The starting design is a 91-residue helical minibinder set against the ribonuclease P protein component from Candidatus Saccharibacteria.

Target: MLAQKHRFHGHASLKYVYRNGAVSRSRLFMVRAVPNSRRMDPRCSVVVSKKVLKSAVGRNRIRRRVYHLLHARLAEFVGAQDVVVMVCTAEVALVPYEELMAQLYTQLTDVGVFAPQE

Starting binder: EEEEEEEEERERRKRREMEEDLPFLKQMLGDDFEEVERFFRENVSTGMSEEEYRRRFEEFKRKFQKEFDEEELRVYFWMMTENFEFEAEHQ

Here is the predicted structure of the unmutated complex.
Amino acid sequence: MLAQKHRFHGHASLKYVYRNGAVSRSRLFMVRAVPNSRRMDPRCSVVVSKKVLKSAVGRNRIRRRVYHLLHARLAEFVGAQDVVVMVCTAEVALVPYEELMAQLYTQLTDVGVFAPQE
Amino acid sequence: EEEEEEEEERERRKRREMEEDLPFLKQMLGDDFEEVERFFRENVSTGMSEEEYRRRFEEFKRKFQKEFDEEELRVYFWMMTENFEFEAEHQ
């Protein structure tokens, strides 16, 4: 699970992410990320809209799946990054794990969270 | 000059990003998209202090807290605020 020091929800951090961050979009996720030189640790925020999925239990399950994927490769983040993952569809709860992982990690590479392949 | 050319390119990229974000915002906000958009259109201001942003967020939360959790309201607030401030600063 992702420790609290690797999560963020504050206004100033979100403002900075949305003003300065790179974005990658897919049917499953909108991923936005920005380097944060004032911190030593990467931080992530995962958002699931009530409009996408009404069930609070379902939204928590999706958040846990996505946080798990982020945690699994947290040491590979290029520097301290502030990352926001917006879940765009309830299908994220149903998509095979391998497909979910591949899509998220591709988008993290797109926004500079992971080093470019090759 | 080179600086002016880079600034124009940065502006075009931001506009494209805002246009590409739009379908996702509509999906995330659902039936409330137009009401949320109106909130920001009517309340856009440049050069706001941190206290002014906090007051605007509290008003935003009061209007929409039945429809959304506070965590997602923070994300929508800044996503929309940055979009509208960009338009105000570059128009």
């Amino acid at each position: 699970m992702l420790a609290q020091k690797h999560r963020f929800h504050g206004h100033a951090s979100l403002k900075y992410v949305y003003r300065n961050g790179a974005v990658s979009r897919s049917r499953l996720f909108m991923v936005r990320a920005v380097p944060n030189s004032r911190r030593m640790d990467p931080r992530c925020s995962v958002v699931v809209s009530k409009k996408v999925l009404k069930s609070a239990v379902g939204r928590n399950r999706i958040r846990r799946r996505v946080y798990h994927l982020l945690h699994a490769r947290l040491a590979e983040f290029v520097g301290a990054q502030d990352v926001v993952v917006m879940v765009c569809t309830a299908e994220v709860a149903l998509v095979p794990y391998e497909e979910l992982m591949a899509q998220l990690y591709t988008q993290l590479t797109d926004v500079g969270v992971f080093a470019p392949q090759e | 000059e080179e600086e002016e050319e880079e600034e124009e390119e940065r502006e075009r990229r931001k506009r494209r990003e805002m246009e590409e974000d739009l379908p996702f915002l509509k999906q995330m906000l659902g039936d409330d998209f137009e009401e949320v958009e109106r909130f920001f259109r009517e309340n856009v201001s440049t050069g706001m202090s941190e206290e002014e942003y906090r007051r605007r967020f509290e008003e935003f939360k009061r209007k929409f807290q039945k429809e959304f959790d506070e965590e997602e309201l923070r994300v929508y607030f800044w996503m929309m605020t940055e979009n509208f401030e960009f338009e105000a600063e570059h128009q």

The binder sits mainly on its first and fourth helices. The first lies over the target's strands around Arg25, Met30 and Met86, while the fourth runs along the target helix bearing His11, Tyr18 and Arg19 and reaches the loop from Ser49 to Lys51. All structures and binding effects here are computed, with no experimental measurements behind them.

## Candidate 1

F57L, R74G and Y76F give a large predicted regression from the running best, the starting design. No reliable pose emerges. The binder's Phe57 and Arg74 originally rest against the target's His11, and its Tyr76 hydrogen-bonds to the target's Ser49. Removing that bulk and the tyrosine hydroxyl could weaken either patch.

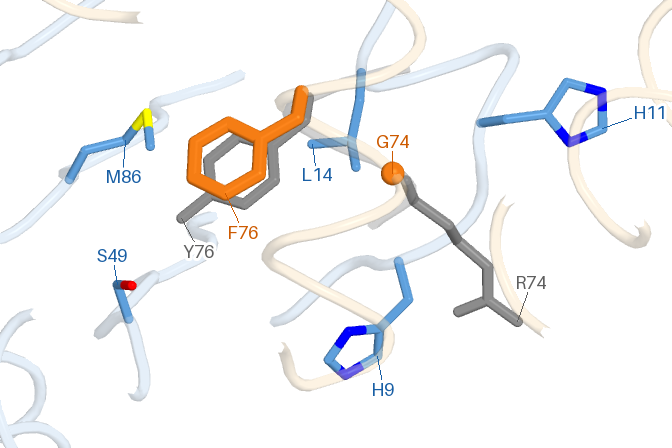
R74G and Y76F near the target's His11 and Ser49, with old side chains gray, new ones orange and target residues blue. The close-ups each come from a single predicted structure, whose polar contacts are dashed; a bond that most other predictions lack is treated as absent in the text.

## Candidate 2

With E20Y, E72Q, R74Y and W78Q, the binder is predicted to bind far less avidly, and its placement becomes uncertain. The original Glu72 hydrogen-bonds to the target's Ser49 and the backbone of Lys50. Glutamine keeps its shape but drops its charge, while W78Q removes a broad ring from the target's helix. The effects cannot be separated.

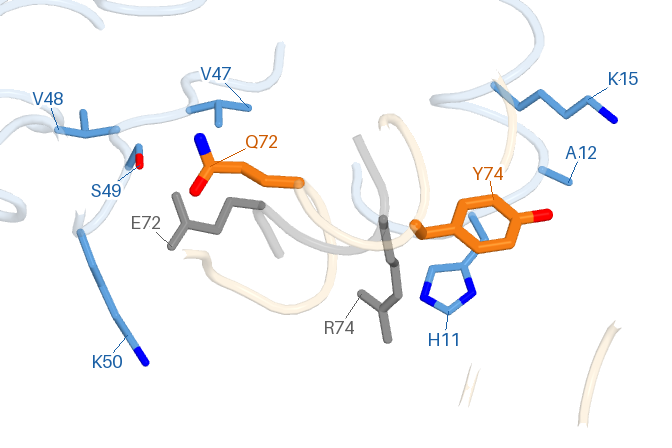
E72Q and R74Y beside the target's His11, Ser49 and Lys50.

## Candidate 3

After D69G, E72V and E89L, the binder shows a steep loss in computed affinity and no dependable pose. Its loop residue Asp69 normally forms salt bridges with the target's Lys50 and Arg59. Neither glycine there nor valine at 72 offers side-chain hydrogen bonds, which probably leaves this basic patch poorly matched.

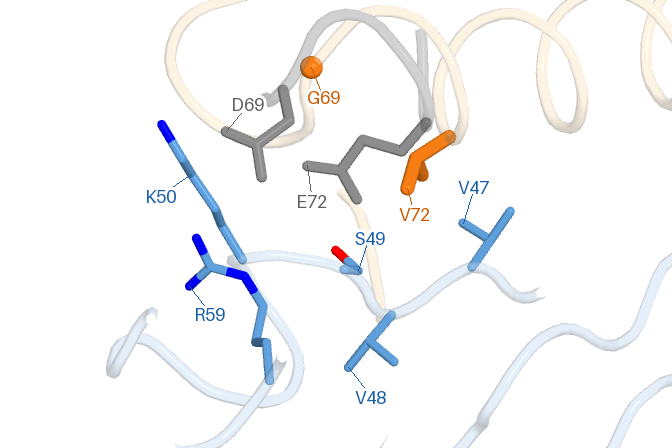
E72V and D69G, overlaid on the earlier design's pose, near the target's Ser49, Lys50 and Arg59.

## Candidate 4

For M28Y, E72K and E82Q, the model expects binding to fall sharply, and it cannot place the binder with confidence. Lysine at 72 would bring positive charge toward the target's already basic loop, a plausible cause. However, the binder's Met28, nestled against the target's Val52 and Met86, changes too, as does its Glu82.

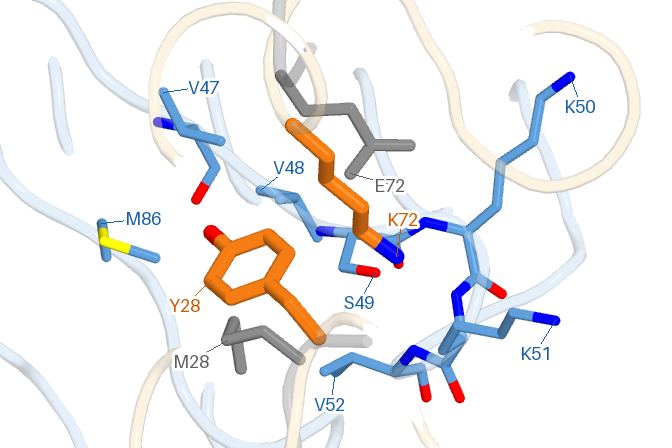
M28Y and E72K, overlaid on the earlier design's pose, near the target's Lys50, Val52 and Met86.

## Candidate 5

E20G, L29M, D32E and Y53D amount to a predicted step down from the running best. In the first helix, Gly20 only grazes the target's Arg25, which glutamate both lay against and paired with. The binder's Phe24 loses that arginine too. Its Glu32 keeps a salt bridge to the target's Lys51 and its Asp53 gains one to Lys15, apparently without making up the difference.

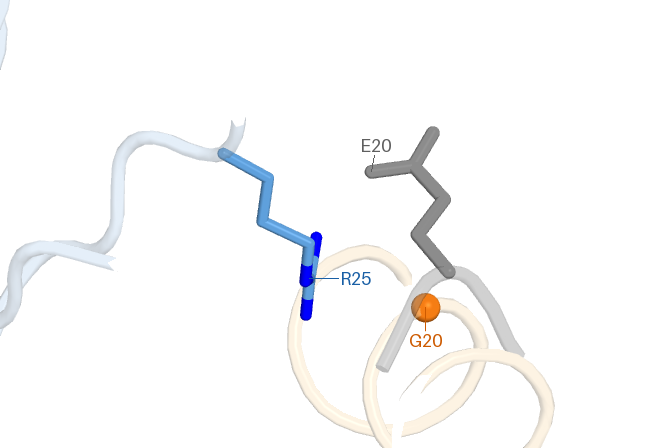
E20G beside the target's Arg25.

## Candidate 6

With Y53F, E82Q and E85D, the binder is expected to bind about as well as before. Its fourth helix gives up the salt bridges from positions 82 and 85 to the target's Arg19, and Phe53 leaves the target's Lys15. But Gln82 stays against the target's Tyr18 and hydrogen-bonds to Arg32, which may compensate. Pairing with Arg19 looks dispensable here.

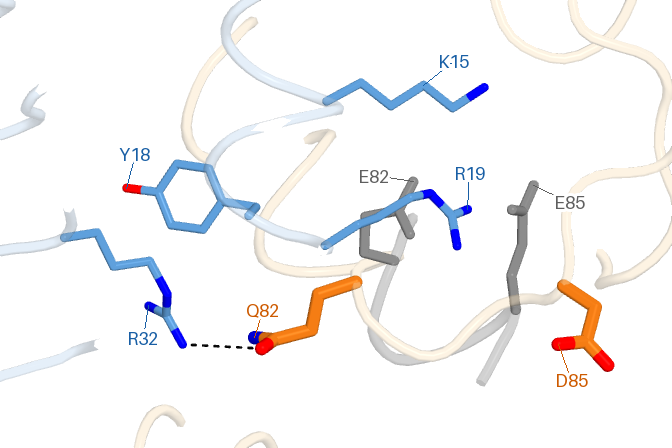
E82Q and E85D among the target's Tyr18, Arg19 and Arg32.

## Candidate 7

After D32H, F64W, R74M and W78M, predicted affinity drops far below the running best. The binder's Met78 still lies along the target's helix but lacks tryptophan's hydrogen bond to His11, and its His32 abandons the salt bridge to the target's Lys51. These losses may outweigh Met74's new contact with the target's Leu14. The binder's Trp64 makes no lasting target contact.

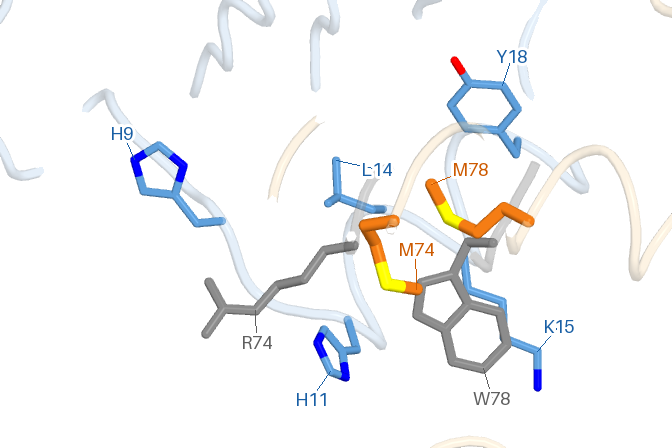
W78M and R74M against the target's His11, Leu14 and Tyr18.

## Candidate 8

For R74M, W78F and E82V, the model expects binding to fall. The binder's Phe78 keeps an aromatic face against the target's His11 and Lys15, but loses Leu14 and has no ring NH to donate a hydrogen bond. Val82 stays against the target's Tyr18 and Arg19, minus the salt bridge. Nonpolar contact alone may not replace these polar links.

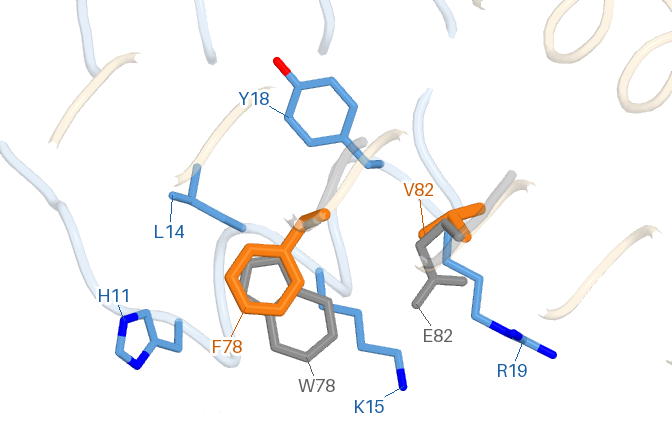
W78F and E82V along the target's His11, Lys15, Tyr18 and Arg19.

## Candidate 9

D21N, E67Q and E82Q make for a predicted regression. The binder's Asn21 trades salt bridges with the target's Arg25 and Arg32 for a hydrogen bond to Arg25, and its Gln67 loses the pairing with the target's Lys51. Since E82Q was tolerated in candidate 6, the other substitutions, or the combined loss of negative charge, are likelier causes.

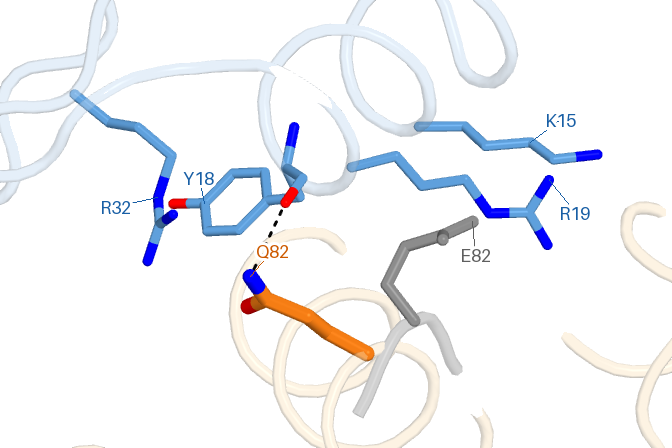
E82Q near the target's Tyr18, Arg19 and Arg32.

## Candidate 10

With Q27R, R74L and V75N, the binder may well bind the target more avidly, according to the model. In the fourth helix, Leu74 covers the target's Leu14 as well as His11. Asn75 keeps valine's contacts and adds a hydrogen bond to the target's Tyr18, so its amide finds a partner in largely nonpolar surroundings. The binder's Arg27 shifts its hydrogen bond from the backbone of the target's Cys88 to that of the target's own Arg27. Any of these could contribute, and all carry forward in the new running best.

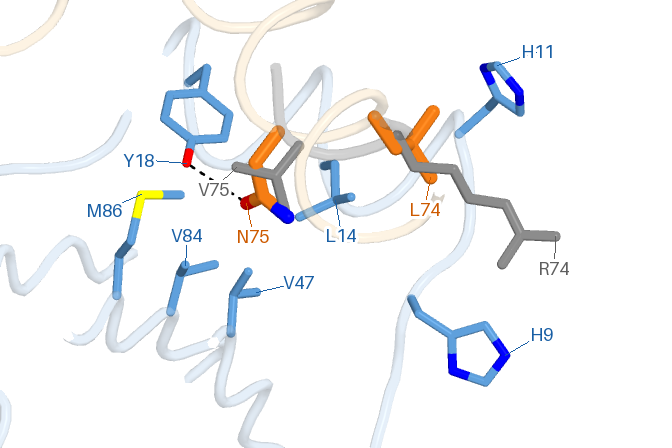
V75N and R74L against the target's His11, Leu14, Tyr18 and Met86.

## Candidate 11

After E17I, R54N and E72Y, the binder shows a large predicted loss in affinity and no trustworthy pose. In the running best, its Glu17 touches the target's Val23, its Arg54 the target's His11, and its Glu72 the loop at Ser49. Every replacement of Glu72 has coincided with an uncertain pose, suggesting that this carboxylate is an anchor, though it has never changed alone.

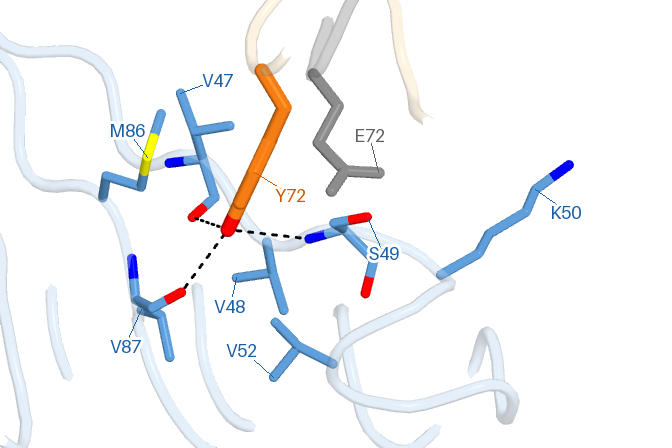
E72Y beside the target's Val47, Ser49 and Lys50.

## Candidate 12

For R27N, E67L, E71R and E82D, the model expects a sharp fall in binding. The binder's Arg71 lands near the target's Arg63, where like charges probably repel. Its shorter Asn27 loses the backbone hydrogen bond, and its Asp82 merely touches the target's Arg19, giving up glutamate's contact with Tyr18 and salt bridges to Lys15 and Arg19.

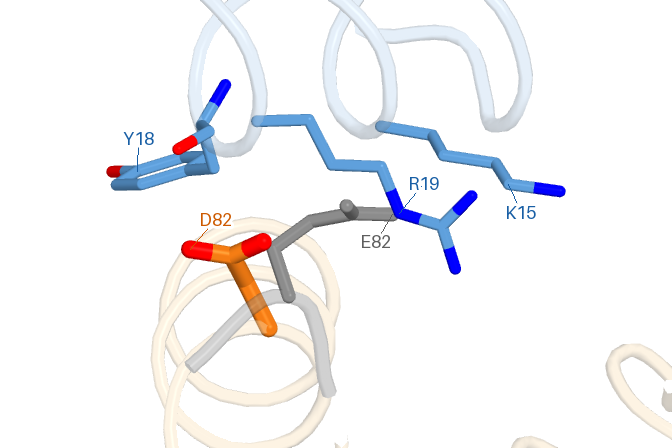
E82D near the target's Lys15, Tyr18 and Arg19.

## Candidate 13

E17S, E82D and E85A come out below the running best in predicted binding. This time the binder's Asp82 does pair with the target's Arg19, but again misses Tyr18 and Lys15, suggesting that reach matters. Ser17 exchanges contact with the target's Val23 for a hydrogen bond to Arg32, while Ala85 gives up only a marginal contact.

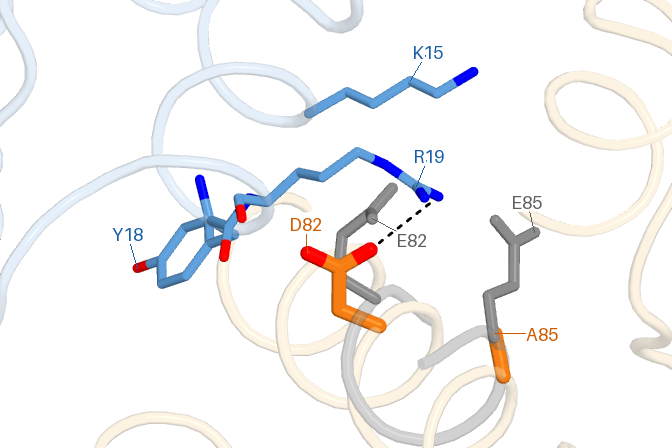
E82D and E85A facing the target's Lys15, Tyr18 and Arg19.

## Candidate 14

With E11I, E20L, M28F and E50D, the binder is predicted to bind more avidly. In the first helix, Phe28 keeps methionine's contacts with the target's Met86 and Cys88, adds Met30 and Ser49, and restores a backbone hydrogen bond to Ser49. A flat ring seems well suited to this sulfur-rich surface. The binder's Leu20 lies against the target's Arg25, while its Glu17 takes over the salt bridge. Ile11 and Asp50 stay off the interface, so the binder's positions 20 and 28 are the likelier contributors. The whole set carries forward as the running best.

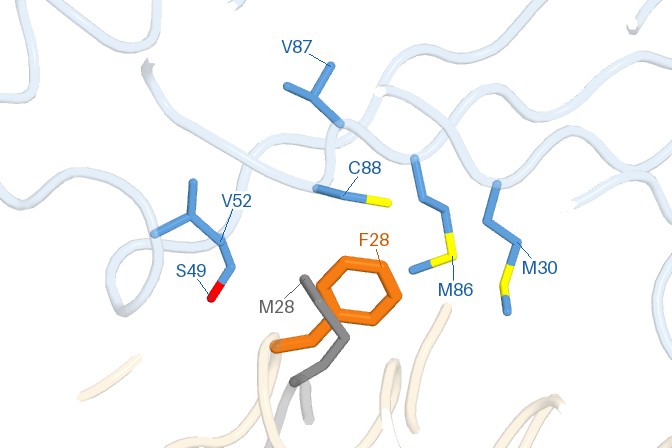
M28F against the target's Met30, Ser49, Met86 and Cys88.

## Candidate 15

After K66E, W78F and F86H, the binder shows a loss in modelled affinity. Its Phe78 touches the same target residues as tryptophan but cannot hydrogen-bond to His11, and its Glu72 loses the hydrogen bond to the target's Ser49. With the binder's positions 66 and 86 making little or no target contact, the missing ring NH is a reasonable suspect.

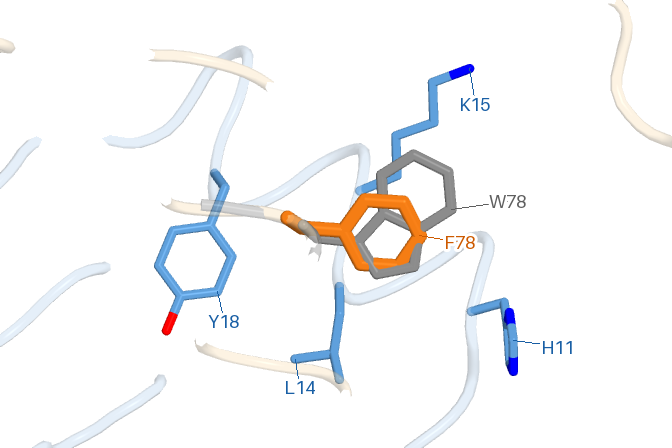
W78F along the target's His11, Leu14, Lys15 and Tyr18.

## Candidate 16

For F24L, F28W and Y76H, the model expects binding to fall. The binder's smaller Leu24 loses the target's Ser26, and its His76 no longer hydrogen-bonds to the target's Ser49 or sits firmly on Met86. Trp28 gains a hydrogen bond to the backbone of the target's Val87 but leaves Cys88. The earlier rings seem to fit better as a group.

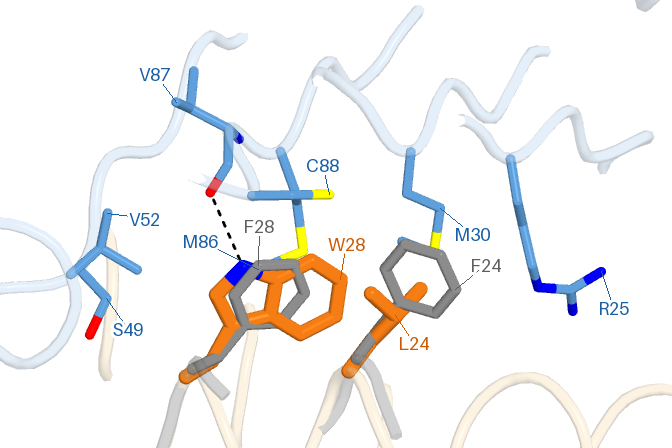
F28W and F24L near the target's Arg25, Met30, Val87 and Cys88.

## What this target wants

Candidate 14 is the best overall, with stronger predicted binding than the start and a confidently modelled interface. It carries E11I, E20L, Q27R, M28F, E50D, R74L and V75N.

Final binder: EEEEEEEEERIRRKRREMELDLPFLKRFLGDDFEEVERFFRENVSTGMSDEEYRRRFEEFKRKFQKEFDEEELLNYFWMMTENFEFEAEHQ

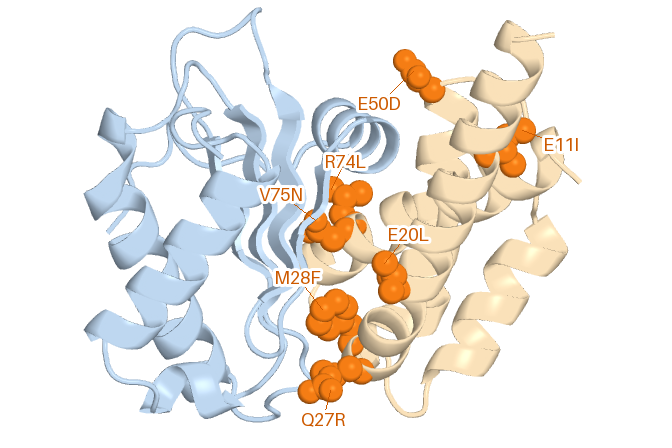
The final complex, with the target pale blue, the binder pale orange and side chains that differ from the start as orange spheres.

The predictions favor nonpolar contact framed by acidic residues, though grouped substitutions make each preference an inference. On the binder's first helix, that means phenylalanines at 24 and 28 over the target's Met30 and Cys88, with Leu20 against the target's Arg25. On the fourth, it means Leu74 and Trp78 over the target's His11 and Leu14, and side chains that hydrogen-bond as well as fill space: Asn75 to the target's Tyr18, Tyr76 to Ser49 and Trp78 to His11.

The predictions also favor keeping the binder's Glu72 at the target's Ser49 loop, and its Asp21, Asp32 and Asp69 opposite the target's arginines and lysines. Binder position 82 appears to prefer a long polar side chain, glutamate or glutamine. They argue against replacing Glu72 or Trp78, shortening residue 82, neutralizing several acids together, or putting positive charge at binder positions 71 and 72.